# Designing a Minibinder Against a Pseudomonas Cold-Shock Protein

The target is a cold-shock protein from Pseudomonas, and the sequence shown may be one domain of it.

Target sequence: MSDKIGRTGKVRDMDEVDKFGHIDVKYDKKLVYLPPEQAGDLEDGVEVVFDIEVVNGKPHAVNVKRK

Starting binder, 94 residues: QSLNEEALELVKEFLRLVRLARKKVKDPAVNKKIDSLEDTLYEGGYFDPDYDYDEDYDESEVKIIRMLKRKLQRLLAAALAEARRRRRRRKRHQ

Predicted starting complex, target first:
Amino acid sequence: MSDKIGRTGKVRDMDEVDKFGHIDVKYDKKLVYLPPEQAGDLEDGVEVVFDIEVVNGKPHAVNVKRK
Amino acid sequence: QSLNEEALELVKEFLRLVRLARKKVKDPAVNKKIDSLEDTLYEGGYFDPDYDYDEDYDESEVKIIRMLKRKLQRLLAAALAEARRRRRRRKRHQ
């Protein structure tokens, strides 16, 4: 509940073409996935605030905003 | 070819390139970037060498693994090109 809301971390591993990436923080021992619909024009190294939604057992970032 | 077959082939090639990079790349900064890419493969949950239940790869996961391989190929290409430029500069100054 609260461990999925208002998380922060830095963007990493952004794909230049399809605009997906990760956030350099773990949830349940896995790196948080940053889907393209959340990424906009984010670049590696940008600090973000986000919430986590678990999709197929993997943490996805949602409600992503630049910090 | 199924998504699982494609993903596992990409993982195999990625790991082969990691091994090659560790033999050829001496620059610690480049090696840190290579380590980061390998960590994403494991820490993102895209491949577990000790357990083979990754048969449910979806298209986004295949794209992620392909991205990791592409970034690694670029790092290797840049490192090899820089090594060639350094050899050419030393040869000219002899």

None of these binders was made or tested in a laboratory; the structures are models, and every effect on binding is a prediction.

## Trial 1: Y46S and K71W

The starting design served as the first working design, the version against which each trial was compared. Y46 sat in the loop after the binder's second helix, where it hydrogen-bonded to the target's H22 and packed against it. K71, on the third helix, packed on the target's D13 and used its side chain to hydrogen-bond to the backbone of M14. The two substitutions were made together.

The pair was predicted to be strongly harmful, and the working design stayed as it was. The model did not settle on a reliable placement for the variant, so no new contacts can be described. A likely reason is that serine is too small to replace tyrosine's aromatic surface, while tryptophan gives up lysine's positive charge beside an acidic stretch of the target. The trial cannot say which change mattered more.

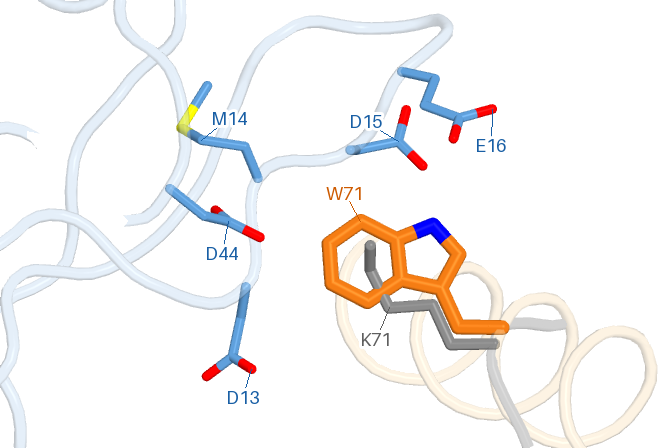
K71W on the binder, laid onto the earlier design's pose, with the old side chain in gray, the new one in orange and the target's D13, M14, D15, E16 and D44 in blue. These views use one predicted model apiece and draw its polar contacts as dashes; some don't hold up in repeat predictions, and the text doesn't count them.

## Trial 2: G44E

G44 lay at the end of the second helix. Having no side chain, it came only lightly near the target's K30, L31 and K58.

Putting glutamate there was predicted to be strongly harmful, so G44 was kept. Again the model offered no dependable placement. Charge does not account for this, since an acid near two lysines might have been expected to fit. Size is the likelier reason: glutamate brings bulk to a spot that had been filled by the smallest residue.

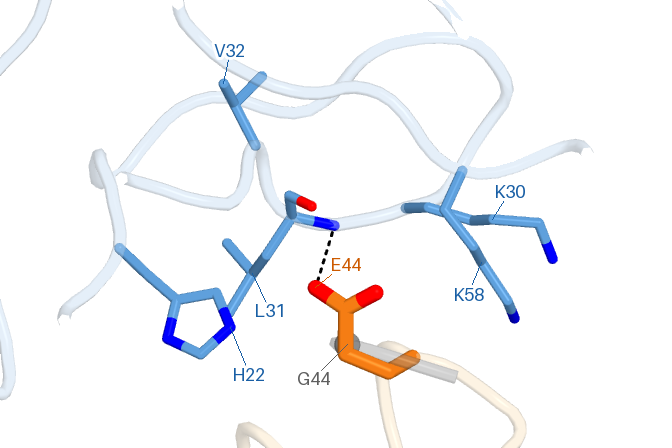
G44E on the binder, with the target's H22, K30, L31, V32 and K58.

## Trial 3: L3D and E61H

L3, near the start of the first helix, had no lasting contact with the target. E61, early in the third helix, formed a salt bridge with the target's K58. Both were replaced at once.

This combination was predicted to be strongly helpful, and it became the new working design. D3 still touched nothing on the target, while H61 packed on N56 and K58. The binder also settled in a different position. There, S36 hydrogen-bonded to the target's D13 instead of R12, L37 packed on D13, and E43 formed a salt bridge with R12; T40 no longer packed on D13. The new position may be behind the gain, but the contacts do not separate the two substitutions.

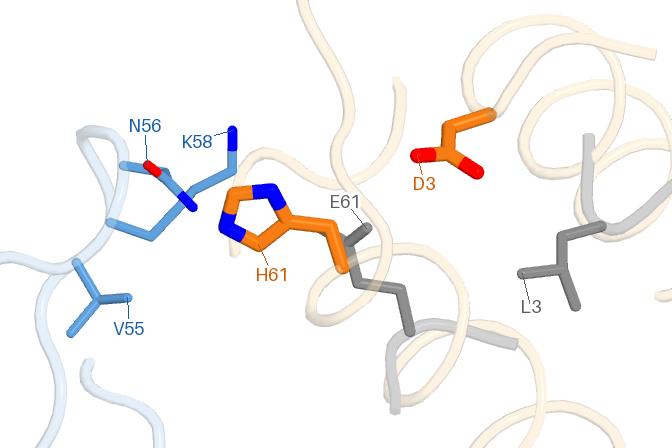
E61H and L3D on the binder, with the target's V55, N56 and K58.

## Trial 4: E55K and M67W

E55, in the loop before the third helix, made a salt bridge with the target's K58. M67, on the third helix, packed on the target's D18 and F20. One substitution reversed a charge and the other enlarged a hydrophobic side chain.

Together they were predicted to be strongly harmful, and neither was carried forward. K55 had no lasting contact. W67 reached more of the target than methionine had, packing on D13, D15, D18, F20 and G21, yet the binder's D58 lost its packing on N56 and L68 lost its packing on F20. One plausible reason is that a lysine at 55 is repelled by K58. The wider reach of W67 evidently did not make up for the losses, though its own share is unknown.

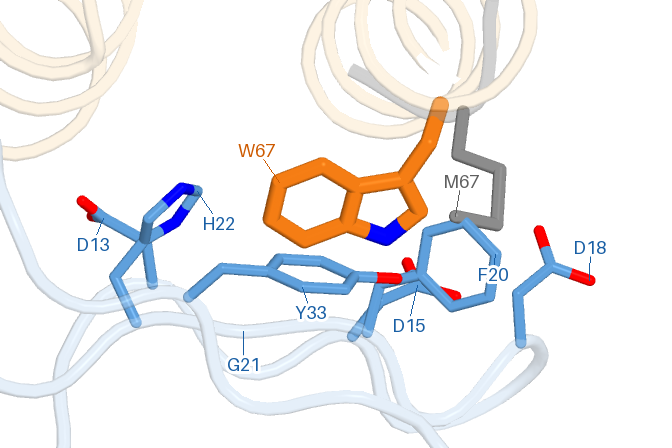
M67W on the binder, with the target's D13, D15, D18, F20, G21, H22 and Y33.

## Trial 5: D58H

D58, in the same loop as E55, hydrogen-bonded to the target's N56 and packed on it.

Histidine here was predicted to be strongly harmful, and the working design kept D58. H58 made no lasting contact, and the binder took up a different position: S36 returned to hydrogen-bonding with the target's R12, T40 packed on D13 rather than H22, and L37 let go of D13. Since this was the only substitution, the outcome belongs to it. Losing the hold on N56 is the likely cause.

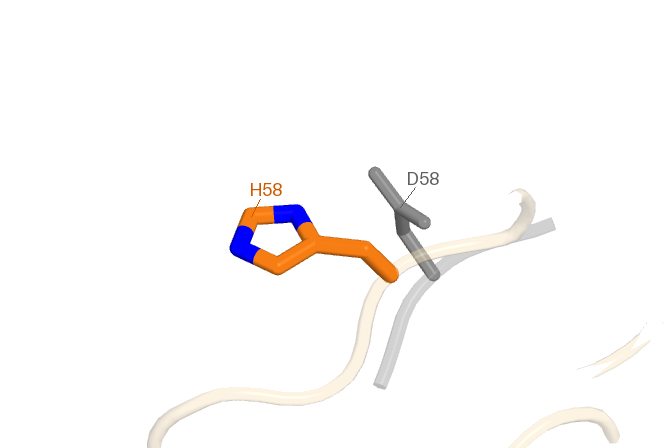
D58H, with the old binder laid onto the new pose and no target residue close enough to be drawn.

## Trial 6: D39E and E55G

D39, on the second helix, came only marginally close to the target's R12. E55 still held its salt bridge with K58. The first substitution lengthened an acidic side chain, and the second removed one.

The pair was predicted to be harmful, though less severely than the previous substitution, and the working design did not change. E39 did gain a salt bridge with R12, while G55 touched nothing. The binder's position changed as well, with S36 hydrogen-bonding to R12 rather than D13. The lost charge opposite K58 probably contributed, but the two changes were not tested apart.

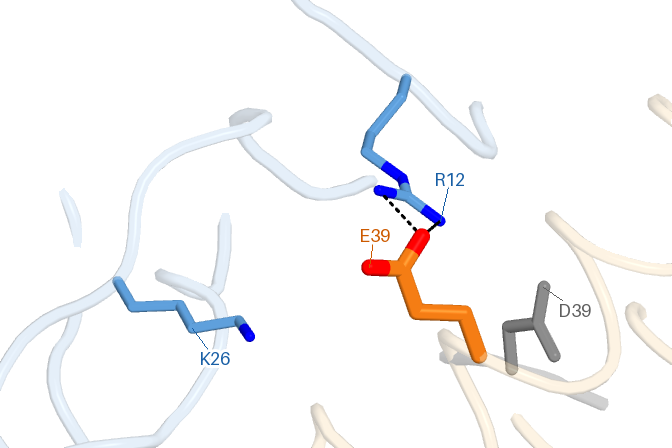
D39E on the binder, with the target's R12 and K26.

## Trial 7: R89G

R89 lay near the far end of the third helix, with no lasting contact to the target.

Its replacement by glycine was predicted to be harmless, and the working design was left alone. G89 touched nothing either, which fits a position outside the interface.

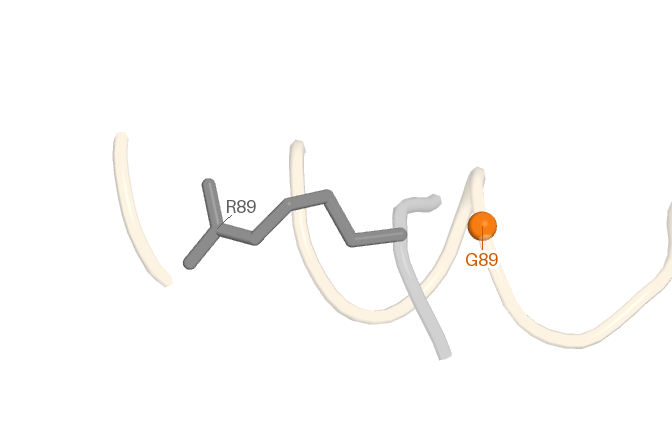
R89G on the binder, with no target residue close enough to be drawn.

## Trial 8: D54E and K71H

D54, in the loop before the third helix, did not contact the target. K71 hydrogen-bonded through its side chain to the backbone of the target's M14 and packed on D15.

The two substitutions together were predicted to be helpful, and both entered the working design. E54 remained out of contact and kept the negative charge. H71 kept the packing on D15 but lost the hydrogen bond to M14. Nearby, the binder's R74 gained a salt bridge with the target's D18. That pairing of opposite charges may explain the improvement, although the contacts do not prove it or divide the credit.

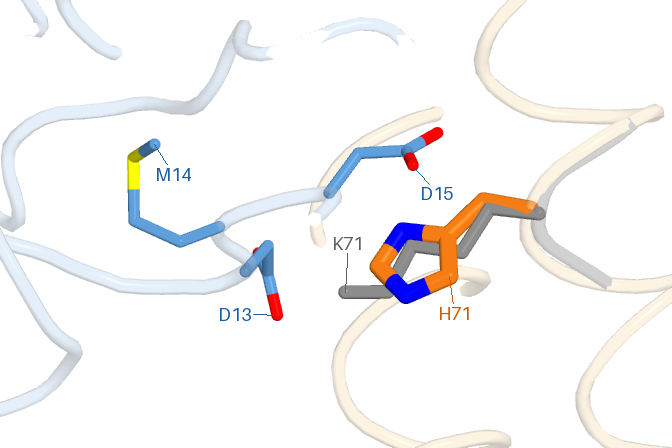
K71H on the binder, with the target's D13, M14 and D15.

## Trial 9: N4R and K69V

N4, on the first helix, and K69, on the third, both lacked lasting contacts with the target.

Changing them was predicted to be harmless, and the working design stayed put. R4 and V69 made no contacts of their own, so neither the added charge at 4 nor the lost charge at 69 had an evident partner on the target.

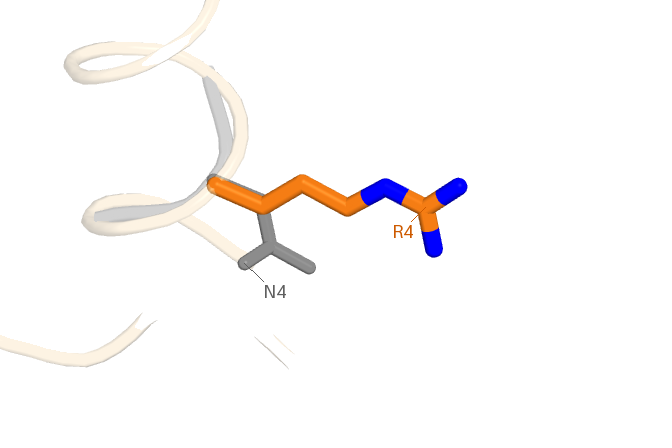
N4R on the binder, with no target residue close enough to be drawn.

## Trial 10: R92N

R92 sat close to the binder's C-terminus, away from the target.

Asparagine in its place was predicted to be harmless, and R92 remained in the working design. The new residue had no lasting contact, as expected this far from the interface.

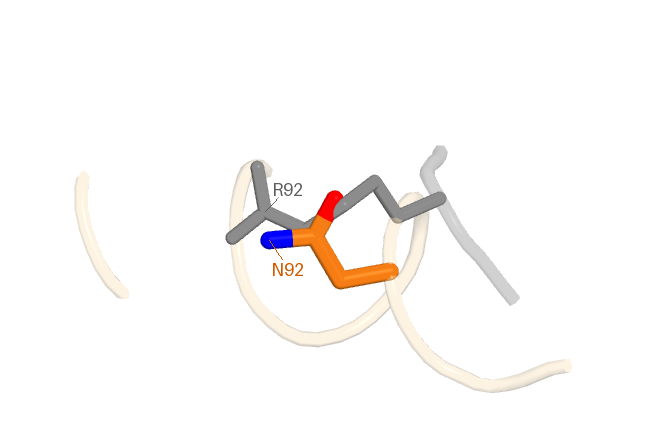
R92N, with the old binder laid onto the new pose and no target residue close enough to be drawn.

## Trial 11: G45L and L68V

G45, in the loop after the second helix, used its backbone to hydrogen-bond to the target's K58. L68, on the third helix, packed on the target's F20.

The combination was predicted to be harmful, so neither change was kept. The contacts do not show why. L45 preserved the backbone hydrogen bond and packed on K30, V68 still packed on F20, and the binder's M67 and H71 even picked up packing on Y33 and D13. Valine's smaller side chain may fill the space beside F20 less well, but this is a tentative reading.

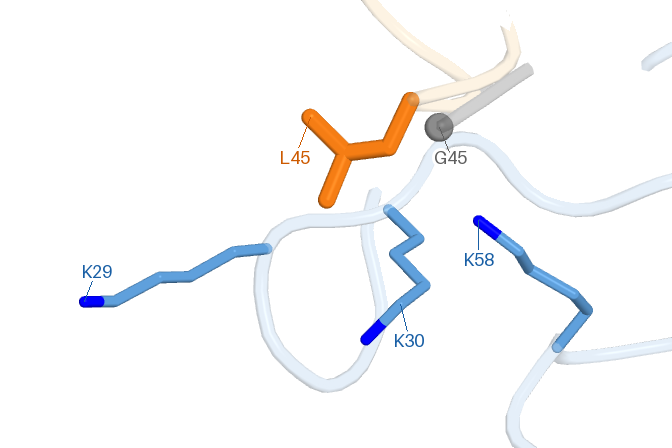
G45L on the binder, with the target's K29, K30 and K58.

## Trial 12: E43D and R74Y

E43, on the second helix, formed a salt bridge with the target's R12, packed on K26 and L31, and shared a backbone-to-backbone hydrogen bond with L31. It also sat near D24, a like charge. R74, on the third helix, made salt bridges with the target's D15 and D18 and packed on V17.

Together these substitutions were predicted to be strongly harmful, and the working design was unchanged. D43 kept the packing and the backbone bond, but its salt bridge went to K26 instead of R12. Y74 kept only the packing on V17. Tyrosine cannot supply arginine's positive charge to the two aspartates, a likely part of the loss, though the shorter acid at 43 may also have mattered.

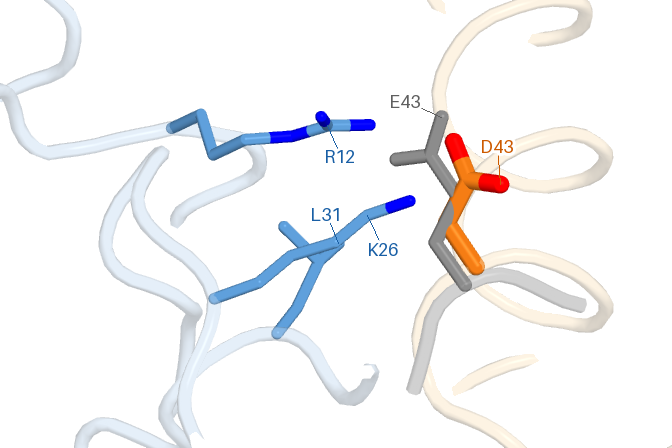
E43D on the binder, with the target's R12, K26 and L31.

## Trial 13: D39R

D39 was still only at the edge of contact with the target's R12. This substitution swapped its negative charge for a positive one.

The reversal was predicted to be harmless, and D39 stayed in the working design. R39 sat near R12 with the same charge, which would normally be unfavorable. Such slight contact probably leaves charge at this position with little influence.

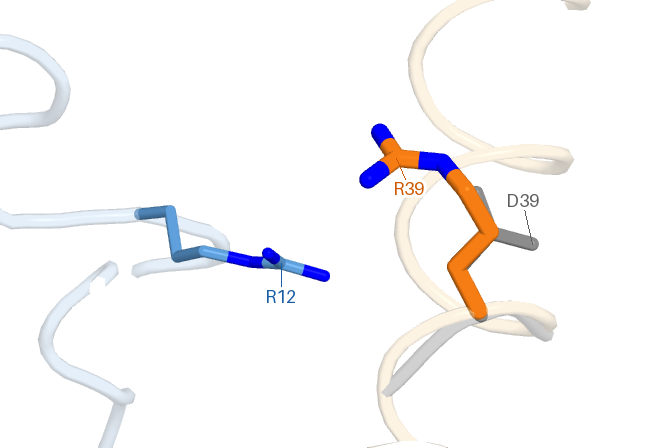
D39R on the binder, with the target's R12.

## Trial 14: H61D

H61, introduced earlier, packed on the target's N56 and K58. Aspartate restored an acid at this position, one carbon shorter than the original glutamate.

On its own, the substitution was predicted to be helpful, and it was carried into the working design. D61 hydrogen-bonded to N56 and formed a salt bridge with K58 while still packing on it. Elsewhere, Y46 packed on K58, M67 packed on Y33, and the backbone of D56 hydrogen-bonded to N56, whereas G45 lost its backbone bond to K58. Charge alone is not a full explanation, because E61 had also paired with K58. Engaging N56 and K58 together is the more likely advantage.

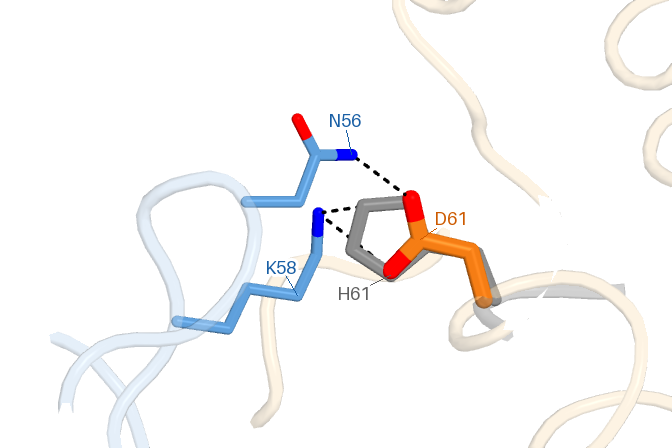
H61D on the binder, with the target's N56 and K58.

## Trial 15: E43V and R70P

E43 still paired with the target's R12, packed on K26 and L31, and held its backbone bond to L31. R70, on the third helix, formed a salt bridge with the target's D18.

The two changes were predicted to be strongly harmful, and the working design kept both original residues. V43 retained the packing and the backbone bond but not the salt bridge, and P70 touched nothing. S36 and D39 gained contacts with R12, and K33 gained a salt bridge with the target's D44, but D56 and D61 lost their hydrogen bonds to N56. Proline tends to disrupt helices, so it may well have disturbed this surface; the effect of V43 cannot be separated from it.

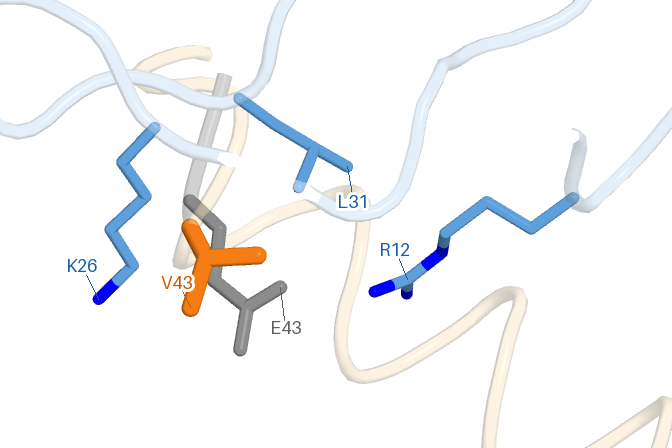
E43V on the binder, with the target's R12, K26 and L31.

## Trial 16: K63L

K63, on the third helix, had no lasting contact with the target in the working design.

Leucine at this position was predicted to be harmless, and K63 was retained. L63 made no lasting contact either, so the loss of charge had little to act on.

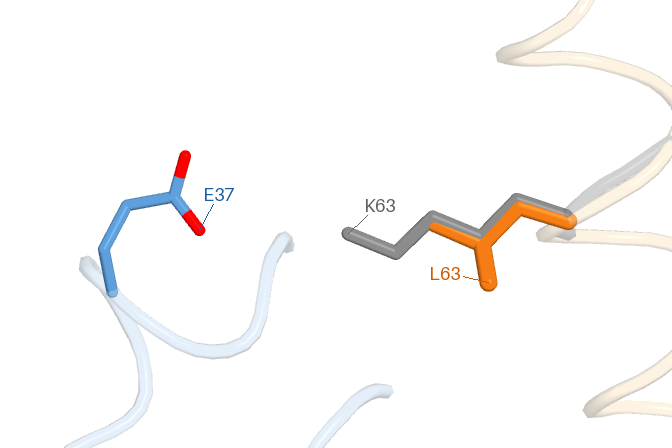
K63L on the binder, with the target's E37.

## Trial 17: D58E

D58 hydrogen-bonded to the target's N56 and packed on it, as before. This time the replacement was the other acidic residue.

Glutamate was predicted to be harmless, and D58 stayed. E58 lost the hydrogen bond but still packed on N56; E43 also lost its packing on L31. The contrast with histidine, which lost N56 altogether, suggests that an acid able to stay against N56 is enough here.

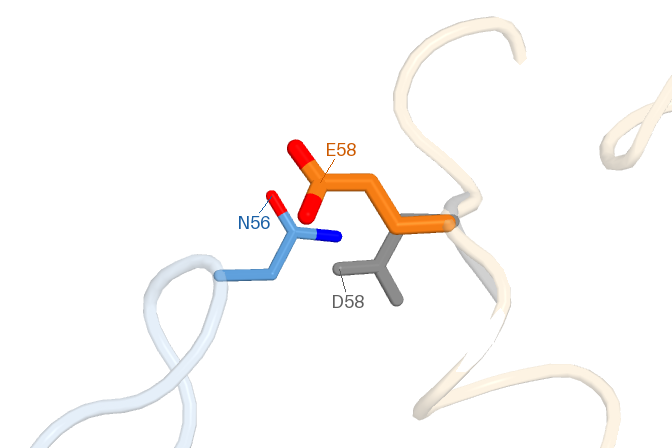
D58E on the binder, with the target's N56.

## Trial 18: K24L and L68M

K24, on the first helix, did not contact the target. L68 packed on the target's F20.

The pair was predicted to be harmless, and the working design was not altered. L24 remained out of contact, and M68 still packed on F20. Methionine is hydrophobic and similar in size to leucine, which probably explains why it was tolerated.

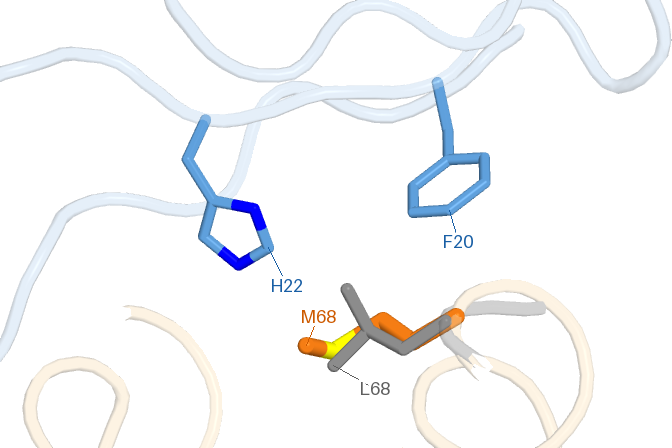
L68M on the binder, with the target's F20 and H22.

## Trial 19: S36R and R70L

S36, on the second helix, hydrogen-bonded to the target's D13. R70 formed its salt bridge with D18.

Together, the substitutions were predicted to be harmful, and neither was adopted. R36 lost the bond to D13 and sat near R12, a like charge. L70 was left with only a glancing approach to D18, and E43 lost its packing on L31. Uncharged leucine cannot replace arginine's attraction to an aspartate, but R36 may share responsibility.

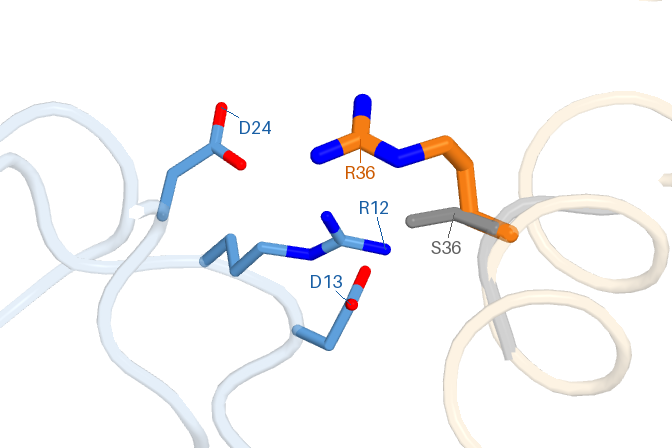
S36R on the binder, with the target's R12, D13 and D24.

## The final design

The best design was the one reached with H61D. Compared with the start, it carried L3D, D54E, E61D and K71H, and it was predicted to be a far better binder.

Final binder: QSDNEEALELVKEFLRLVRLARKKVKDPAVNKKIDSLEDTLYEGGYFDPDYDYEEDYDESDVKIIRMLKRHLQRLLAAALAEARRRRRRRKRHQ

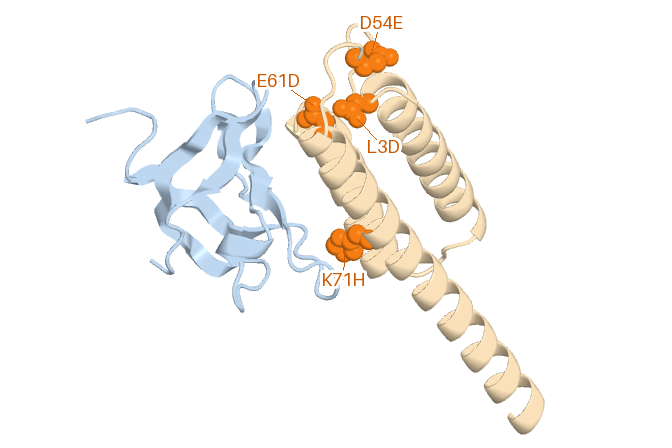
The whole final complex, with the target in pale blue, the binder in pale orange and the side chains that differ from the start as orange spheres.

## What this target wants from a binder

The target presented two differently charged areas, and the predictions favor a binder that answers each with the opposite charge. Around the target's R12, K26 and K58, acids did the work. The clearest evidence was at 61, where aspartate alone improved on histidine by engaging both N56 and K58. At 58, either acid was accepted while histidine was not. Glutamate at 43 is also worth keeping, although both of its replacements were tested alongside other changes.

Against the target's acidic loop, with D13, D15 and D18, the predictions favor arginine at 70 and 74. Every replacement there accompanied a harmful result, but always with a second substitution. Histidine at 71 came with a gain, shared with D54E. Serine at 36 suits D13, with similar doubt about the evidence for arginine there.

Between these charges, the target's F20 and Y33 call for hydrophobic side chains. Methionine at 67 and leucine at 68 filled that role, and methionine at 68 was also tolerated. Tryptophan at 67 added contacts but belonged to a losing pair, so more contact should not be mistaken for better binding. Y46 offers an aromatic partner for H22, though its only replacement was tested with another change.

What to avoid follows from the same results: bulk at G44, lysine near K58, and proline within the third helix, the last two being cautions from paired substitutions. Positions 4, 24, 63, 69, 89 and 92 lay outside the lasting contacts and tolerated the changes tried, so they offer room to adjust other properties with little predicted cost to binding.